# Editing a nanobody against an MSS4 homolog

The target is a homolog of the guanine nucleotide exchange factor MSS4, from Syrphini.

Target sequence: MTESNVETEIAEINFENEISDGKNKNCVRCQFCNSLILSKKQGTYLQPNEVFNLPLIHAKNTVDPSEVETEPIKDFWTVGDVFQFENISVSKPVNNLKYLTCADCEKGPVGYQDLGTHKMCYVALSRVKYDK

Starting nanobody, numbered sequentially along the chain: EVQLVESGGGLVQPGGSLRLSCAASGFRVRSSLMSWVRQAPGKGLEWVSYIFGGDGETNYADSVKGRFTISRDNSKNTLYLQMNSLRAEDTASYYCARLLLPGLRIRVWGQGTLVTVSS

Predicted structure:
Amino acid sequence: MTESNVETEIAEINFENEISDGKNKNCVRCQFCNSLILSKKQGTYLQPNEVFNLPLIHAKNTVDPSEVETEPIKDFWTVGDVFQFENISVSKPVNNLKYLTCADCEKGPVGYQDLGTHKMCYVALSRVKYDK
Amino acid sequence: EVQLVESGGGLVQPGGSLRLSCAASGFRVRSSLMSWVRQAPGKGLEWVSYIFGGDGETNYADSVKGRFTISRDNSKNTLYLQMNSLRAEDTASYYCARLLLPGLRIRVWGQGTLVTVSS
């Protein structure tokens, strides 16, 4: 009953090129309309203890969260104040959260605001794009 | 084309009320950080109020808190400022603006509507 100890190199999505001193190296932009979401160094990288199940982009425009498809996200830019975003829209509360969307095209969510933690904001690294 | 068109200004006595309107085109008010700013004769711009995109949270300058109410009608893509208990010091041109952050920078603004508070 001995499984071989095969070292599996799982190809991580390498966000390291976008992180400098724990902050976003480049401006963060909407994947759909290129609107500026965060200027350089305004977000702090965080991998929370538990993955967050973020609704899929273009999830049904409904207020029934039990029917919304989600995906697990583990890499975030943390932003302490919604006023640090260049251009963001914030949903009404849903289960003690507010979802973040692009203010120009309204697509998202690109992240969420946790109402239980001093309204800290979390932007998914995989839901945005970067200047280059 | 992005436009903001203010209306509803005029002459009003102290203690009176006015409601300003701002019709927006070329973008959606509901998702935008919208604001009223004003400029009294011979003075600089003064921020009055904002309403945040999406959730609609509002904030007011201390000079107008309790007297002015910012609101929006998303179906008409229109921003409002209800002004009550008007004072002579409220005399100004009032501008509707879409802001950027940080720093409450003006992205676009209208031509303004004049409010004169005089007996």

All structures and outcomes below are computed, not measured.

## F52W

Relative to the starting design, the first parent, F52W was predicted to bind far worse. Binder F52, in CDR2, had rested against the target's hydrophobic V82, F83, I88 and V90. With tryptophan, no reliable complex emerged, perhaps because the larger ring did not fit.

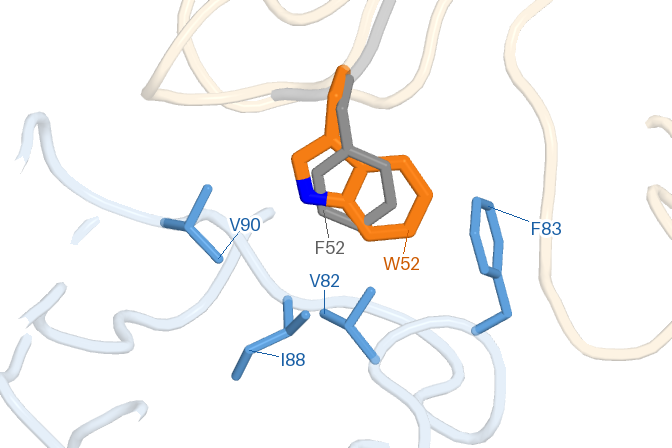
F52W is shown with target V82, F83, I88 and V90, with the old side chain gray, the new one orange and the target's residues blue. These views use one predicted model apiece and draw its polar contacts as dashes; the text goes by what most predictions agree on, which may be fewer bonds.

## L100Y

With L100Y, the binder ended up with far better predicted binding. This CDR3 position only grazed target E86 and N87, before and after. Its neighbors, however, gained packing: binder L101 against target V82 and F85, and binder P102 against F85. Tyrosine may have helped indirectly by settling the loop. This variant became the parent.

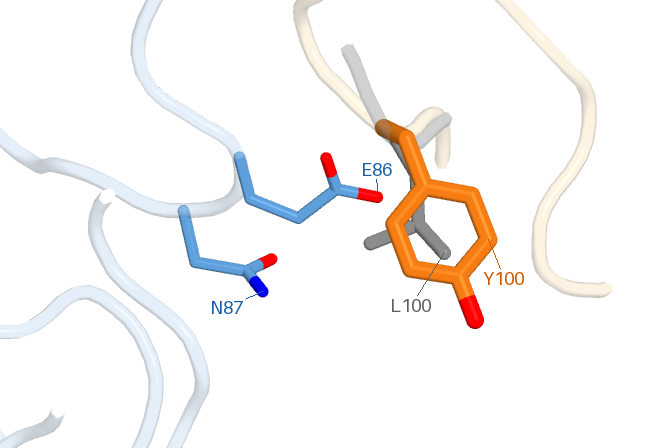
L100Y is shown with target E86 and N87.

## F52N

The next variant carried F52N, and predicted binding was greatly diminished. Asparagine is small and polar, a poor substitute against target V82, F83, I88 and V90, and it left no trustworthy pose. Together with the tryptophan result, this suggested that the patch needed both a nonpolar partner and a close fit.

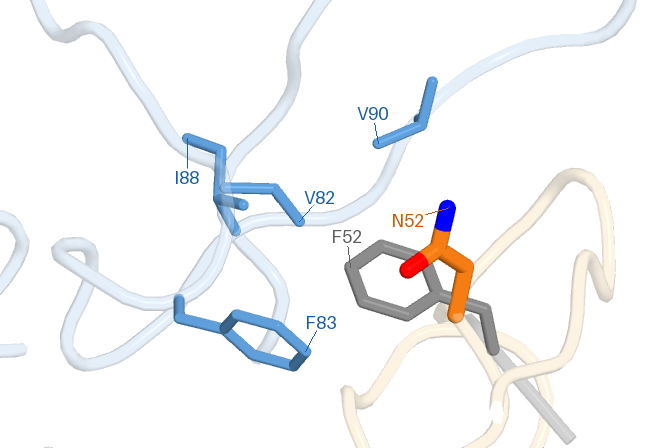
F52N is shown with target V82, F83, I88 and V90.

## L101F

L101F appeared to impair modeled binding severely. Binder L101, in CDR3, had packed against target V82, F83 and F85 while its backbone hydrogen-bonded to that of E86. The variant could not be placed confidently on the target. Crowding was a possible cause, but there were no contacts to confirm it.

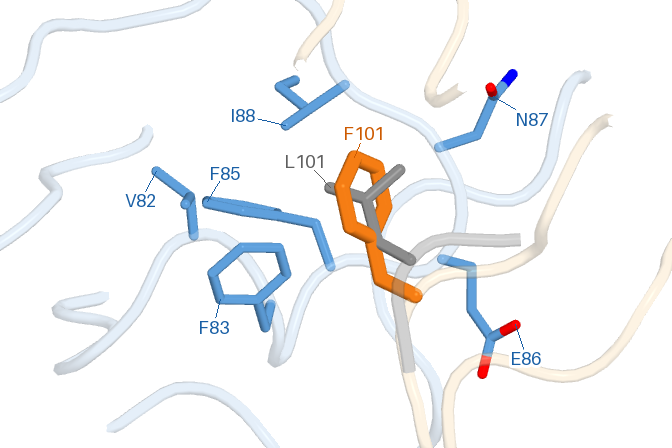
L101F is shown with target V82, F83 and F85 through I88.

## S31R

Compared with the parent, S31R was expected to bind far worse. Binder S31, in CDR1, had hydrogen-bonded to the backbone of target A103 and nestled against A103 and E106. Arginine might seem a natural partner for a glutamate, but it gave no dependable complex, perhaps because the site suited something shorter.

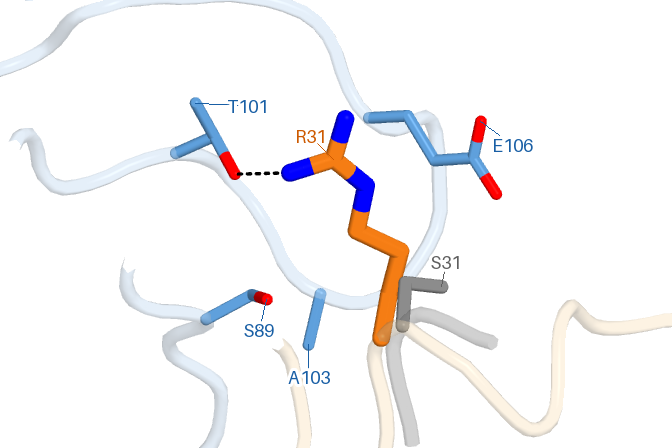
S31R is shown with target S89, T101, A103 and E106.

## P102R

As for P102R, predicted binding came out better. The CDR3 proline had simply leaned on target F85 and E86. Arginine formed a salt bridge with E86, hydrogen-bonded to S39, packed against Q84 and E86, and made backbone hydrogen bonds with F83 and F85. Binder Y100 also settled against target N87. Unlike proline, arginine offers both a backbone NH and a positive charge, and either could have helped. This variant became the parent.

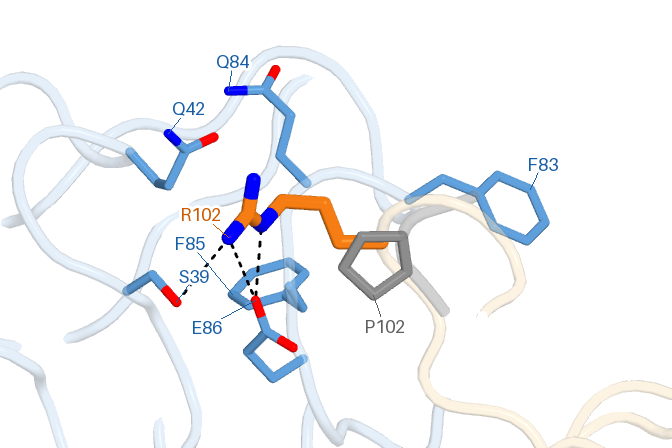
P102R is shown with target S39, Q42 and F83 through E86.

## R102S

When R102S was examined, predicted binding was essentially unaffected. Serine gave up arginine's salt bridge and other contacts, retaining only the backbone hydrogen bond with target F85. The earlier gain therefore probably owed more to replacing proline and freeing the backbone than to adding charge. The parent kept R102.

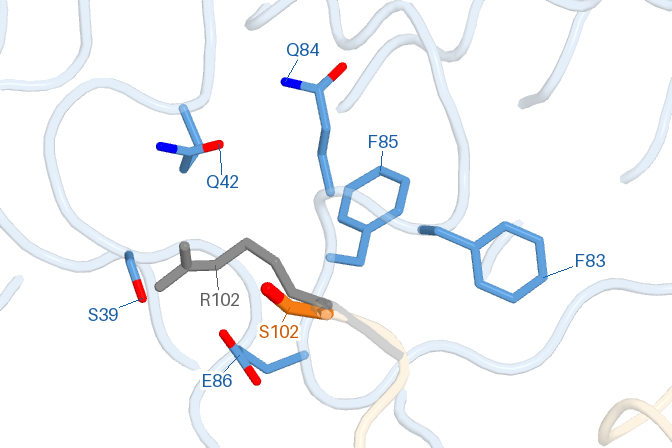
R102S is shown with target S39, Q42 and F83 through E86.

## S31N

Modeling S31N suggested that it impaired binding. Asparagine still touched target A103 and E106, but traded serine's hydrogen bond to the A103 backbone for one to E106. Binder R30 also stopped packing against E106. As with arginine, a larger side chain seemed unable to reproduce serine's fit.

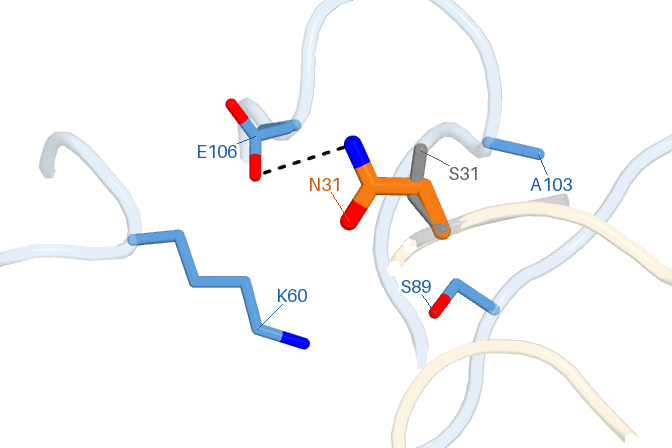
S31N is shown with target K60, S89, A103 and E106.

## L101F alongside R102

Relative to the parent, which now contained R102, L101F was predicted to bind about the same. Phenylalanine kept the backbone bond to target E86 and the packing on V82 and F83, and reached I88 in place of F85 and E86. Binder Y100 gained packing on E86, but in CDR2, F52 lost contact with target V90 and G53 lost its hydrogen bonds to S89 and V90.

The same edit had fared far worse next to P102, so the loop may have become more accommodating without proline. The parent kept L101.

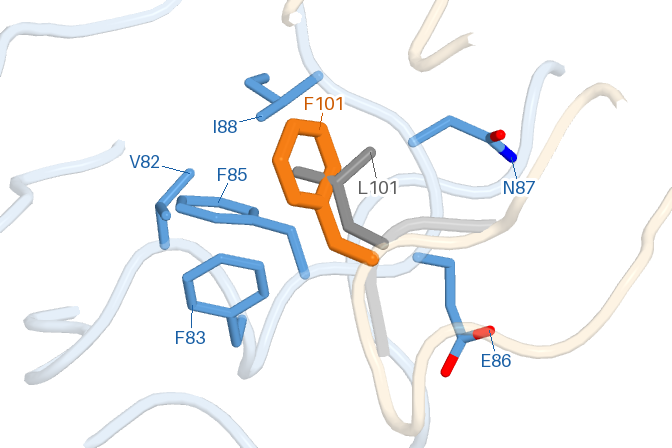
L101F is shown with target V82, F83 and F85 through I88.

## S32A

S32A left the binder with about the same predicted binding as before. Serine and alanine at this CDR1 position both only brushed target A103, so the hydroxyl apparently contributed little. The edit was not kept.

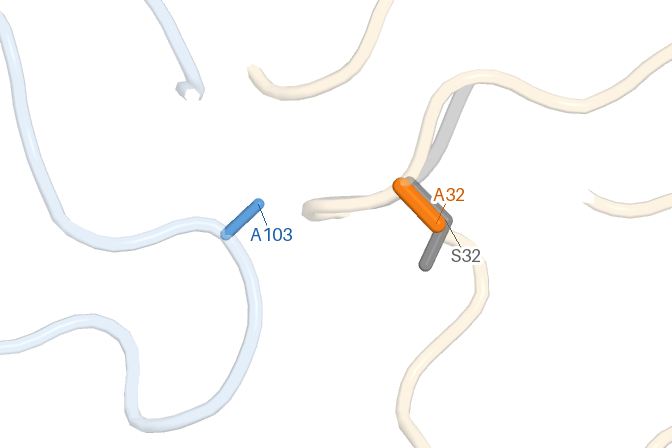
S32A is shown with target A103.

## R30K

R30K was tested next, and modeled binding was largely unchanged. Binder R30, in CDR1, had packed against and formed a salt bridge with target E106, but also lay near the like-charged target K60. Lysine made little contact with E106 and was no longer close to K60. Losing an attraction and a repulsion together may have evened out. R30 stayed.

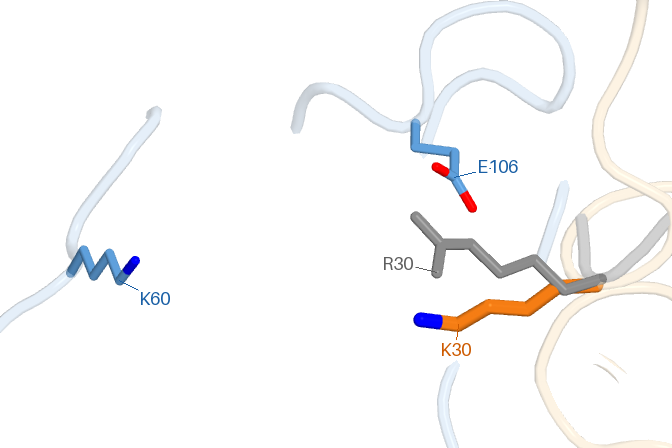
R30K is shown with target K60 and E106.

## Y100G

In the model, Y100G appeared to weaken binding. Tyrosine had packed against target N87, whereas glycine only skimmed E86. Removing the ring cost that packing and may also have loosened CDR3, consistent with tyrosine's earlier advantage over leucine.

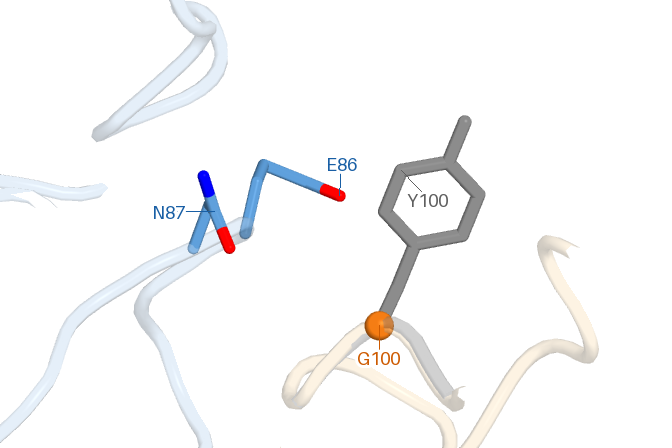
Y100G is shown with target E86 and N87.

## S31R alongside R102

Against the current parent, S31R was predicted to bind far worse. This time a pose was available to inspect. Arginine formed a salt bridge with target E106 and packed against S89, A103 and E106, while binder R28 gained packing on E106. However, the hydrogen bond to the A103 backbone disappeared, and binder F52 lost contact with target F83. The added contacts apparently could not make up for disturbing the original fit.

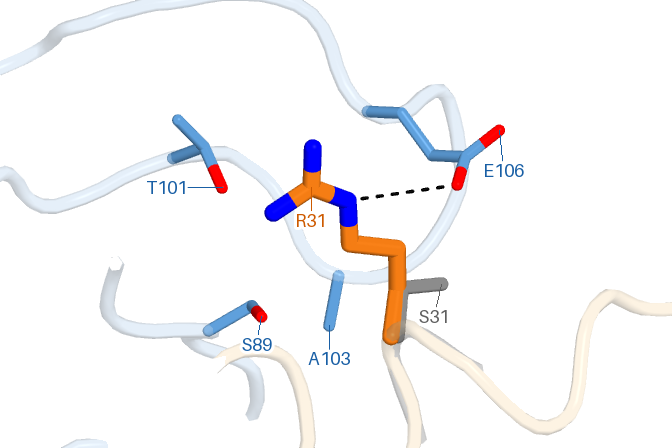
S31R is shown with target S89, T101, A103 and E106.

## L101G

With L101G, the binder ended up with better predicted binding. Glycine surrendered leucine's packing on target V82, F83, F85 and E86, but kept the backbone hydrogen bond with E86 and added one with F85. Other binder residues gained packing: L33 on target F83, F52 on I88 and Y100 on E86.

Removing the side chain plausibly let the backbone and its neighbors sit closer. That would also fit phenylalanine's failure to improve on leucine in either setting. This variant became the parent.

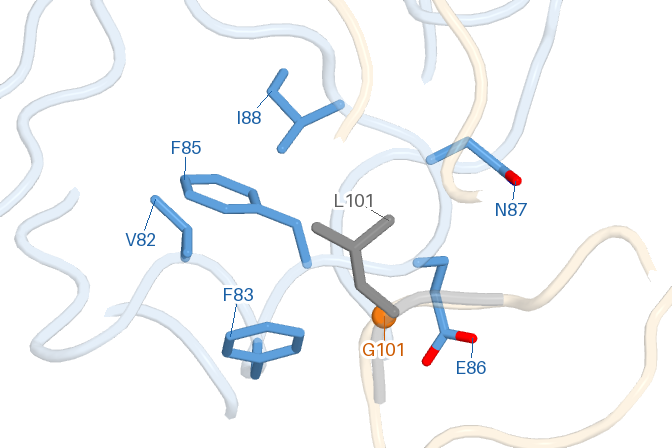
L101G is shown with target V82, F83 and F85 through I88.

## L33V

The following variant carried L33V, which diminished predicted binding. Binder L33, in CDR1, had just come to rest against target F83, whereas valine made no lasting contact with the target. Valine is also hydrophobic, but was probably too short to reach the ring.

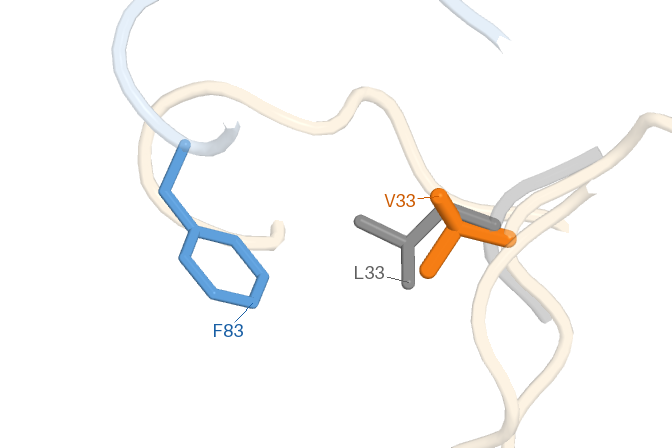
L33V is shown with target F83.

## D55L

Modeled next was D55L, which appeared to impair binding greatly. Binder D55, in CDR2, had formed a salt bridge with target K98, packed against V90 and hydrogen-bonded to it backbone to backbone. Leucine yielded no credible pose. Losing the charge opposite K98 was a likely cause, though a change in loop shape could also have contributed.

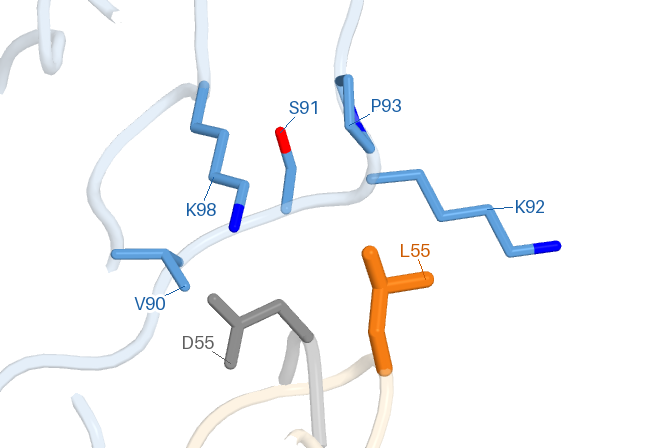
D55L is shown with target V90, S91, K92, P93 and K98.

## Y100D

Relative to the parent, Y100D was expected to bind far worse. Tyrosine had packed against target E86 and N87. Aspartate lost that packing and put a negative charge beside E86, and binder E57 also lost its salt bridge with target K98. Repulsion probably compounded the loss of the ring.

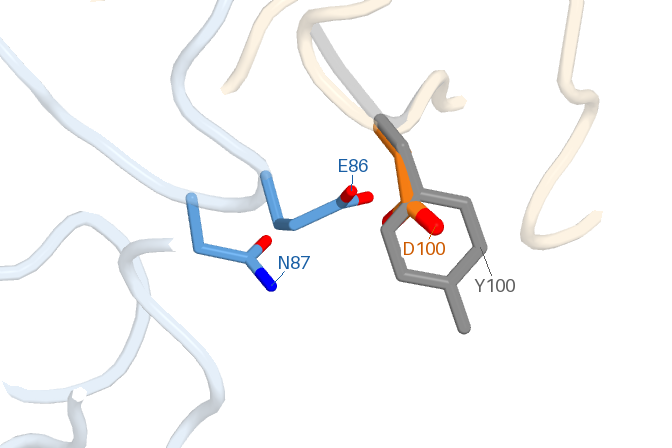
Y100D is shown with target E86 and N87.

## The resulting design

The best design carried L100Y + L101G + P102R, all in CDR3. It was predicted to bind far better than the starting nanobody, with a confidently modeled interface.

Final sequence: EVQLVESGGGLVQPGGSLRLSCAASGFRVRSSLMSWVRQAPGKGLEWVSYIFGGDGETNYADSVKGRFTISRDNSKNTLYLQMNSLRAEDTASYYCARLYGRGLRIRVWGQGTLVTVSS

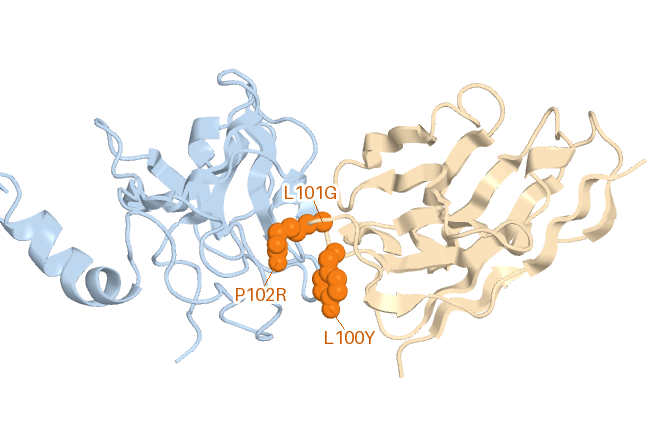
The whole final complex is shown with the target pale blue, the binder pale orange and the side chains that differ from the start as orange spheres.

## What the predictions favor

The predictions favored a closely fitted hydrophobic surface against target V82, F83, I88 and V90. Binder F52 was central, tolerating neither tryptophan nor asparagine, and position 33 needed leucine's reach to F83. Binder Y50 and L104 also packed on F83 but were never varied.

Along target F83 to N87, the models favored a CDR3 able to make backbone hydrogen bonds. That meant tyrosine at binder position 100, glycine at 101, and arginine or serine in place of proline at 102. Added bulk at 101 brought no benefit, and an acid at 100, beside target E86, was strongly disfavored.

Against target A103, the small hydrogen-bonding serine at binder position 31 was preferred to asparagine or arginine, while positions 30 and 32 accepted conservative edits. Around these sites, charges were complementary: binder D55 and E57 faced target K98, R98 and R107 faced target D104, and R105 faced target E86. Of these, only D55 was varied, and the prediction favored keeping it over leucine. Salt bridges alone were a poor guide, since the one from R102 was dispensable and the one from R31 came with far worse predicted binding.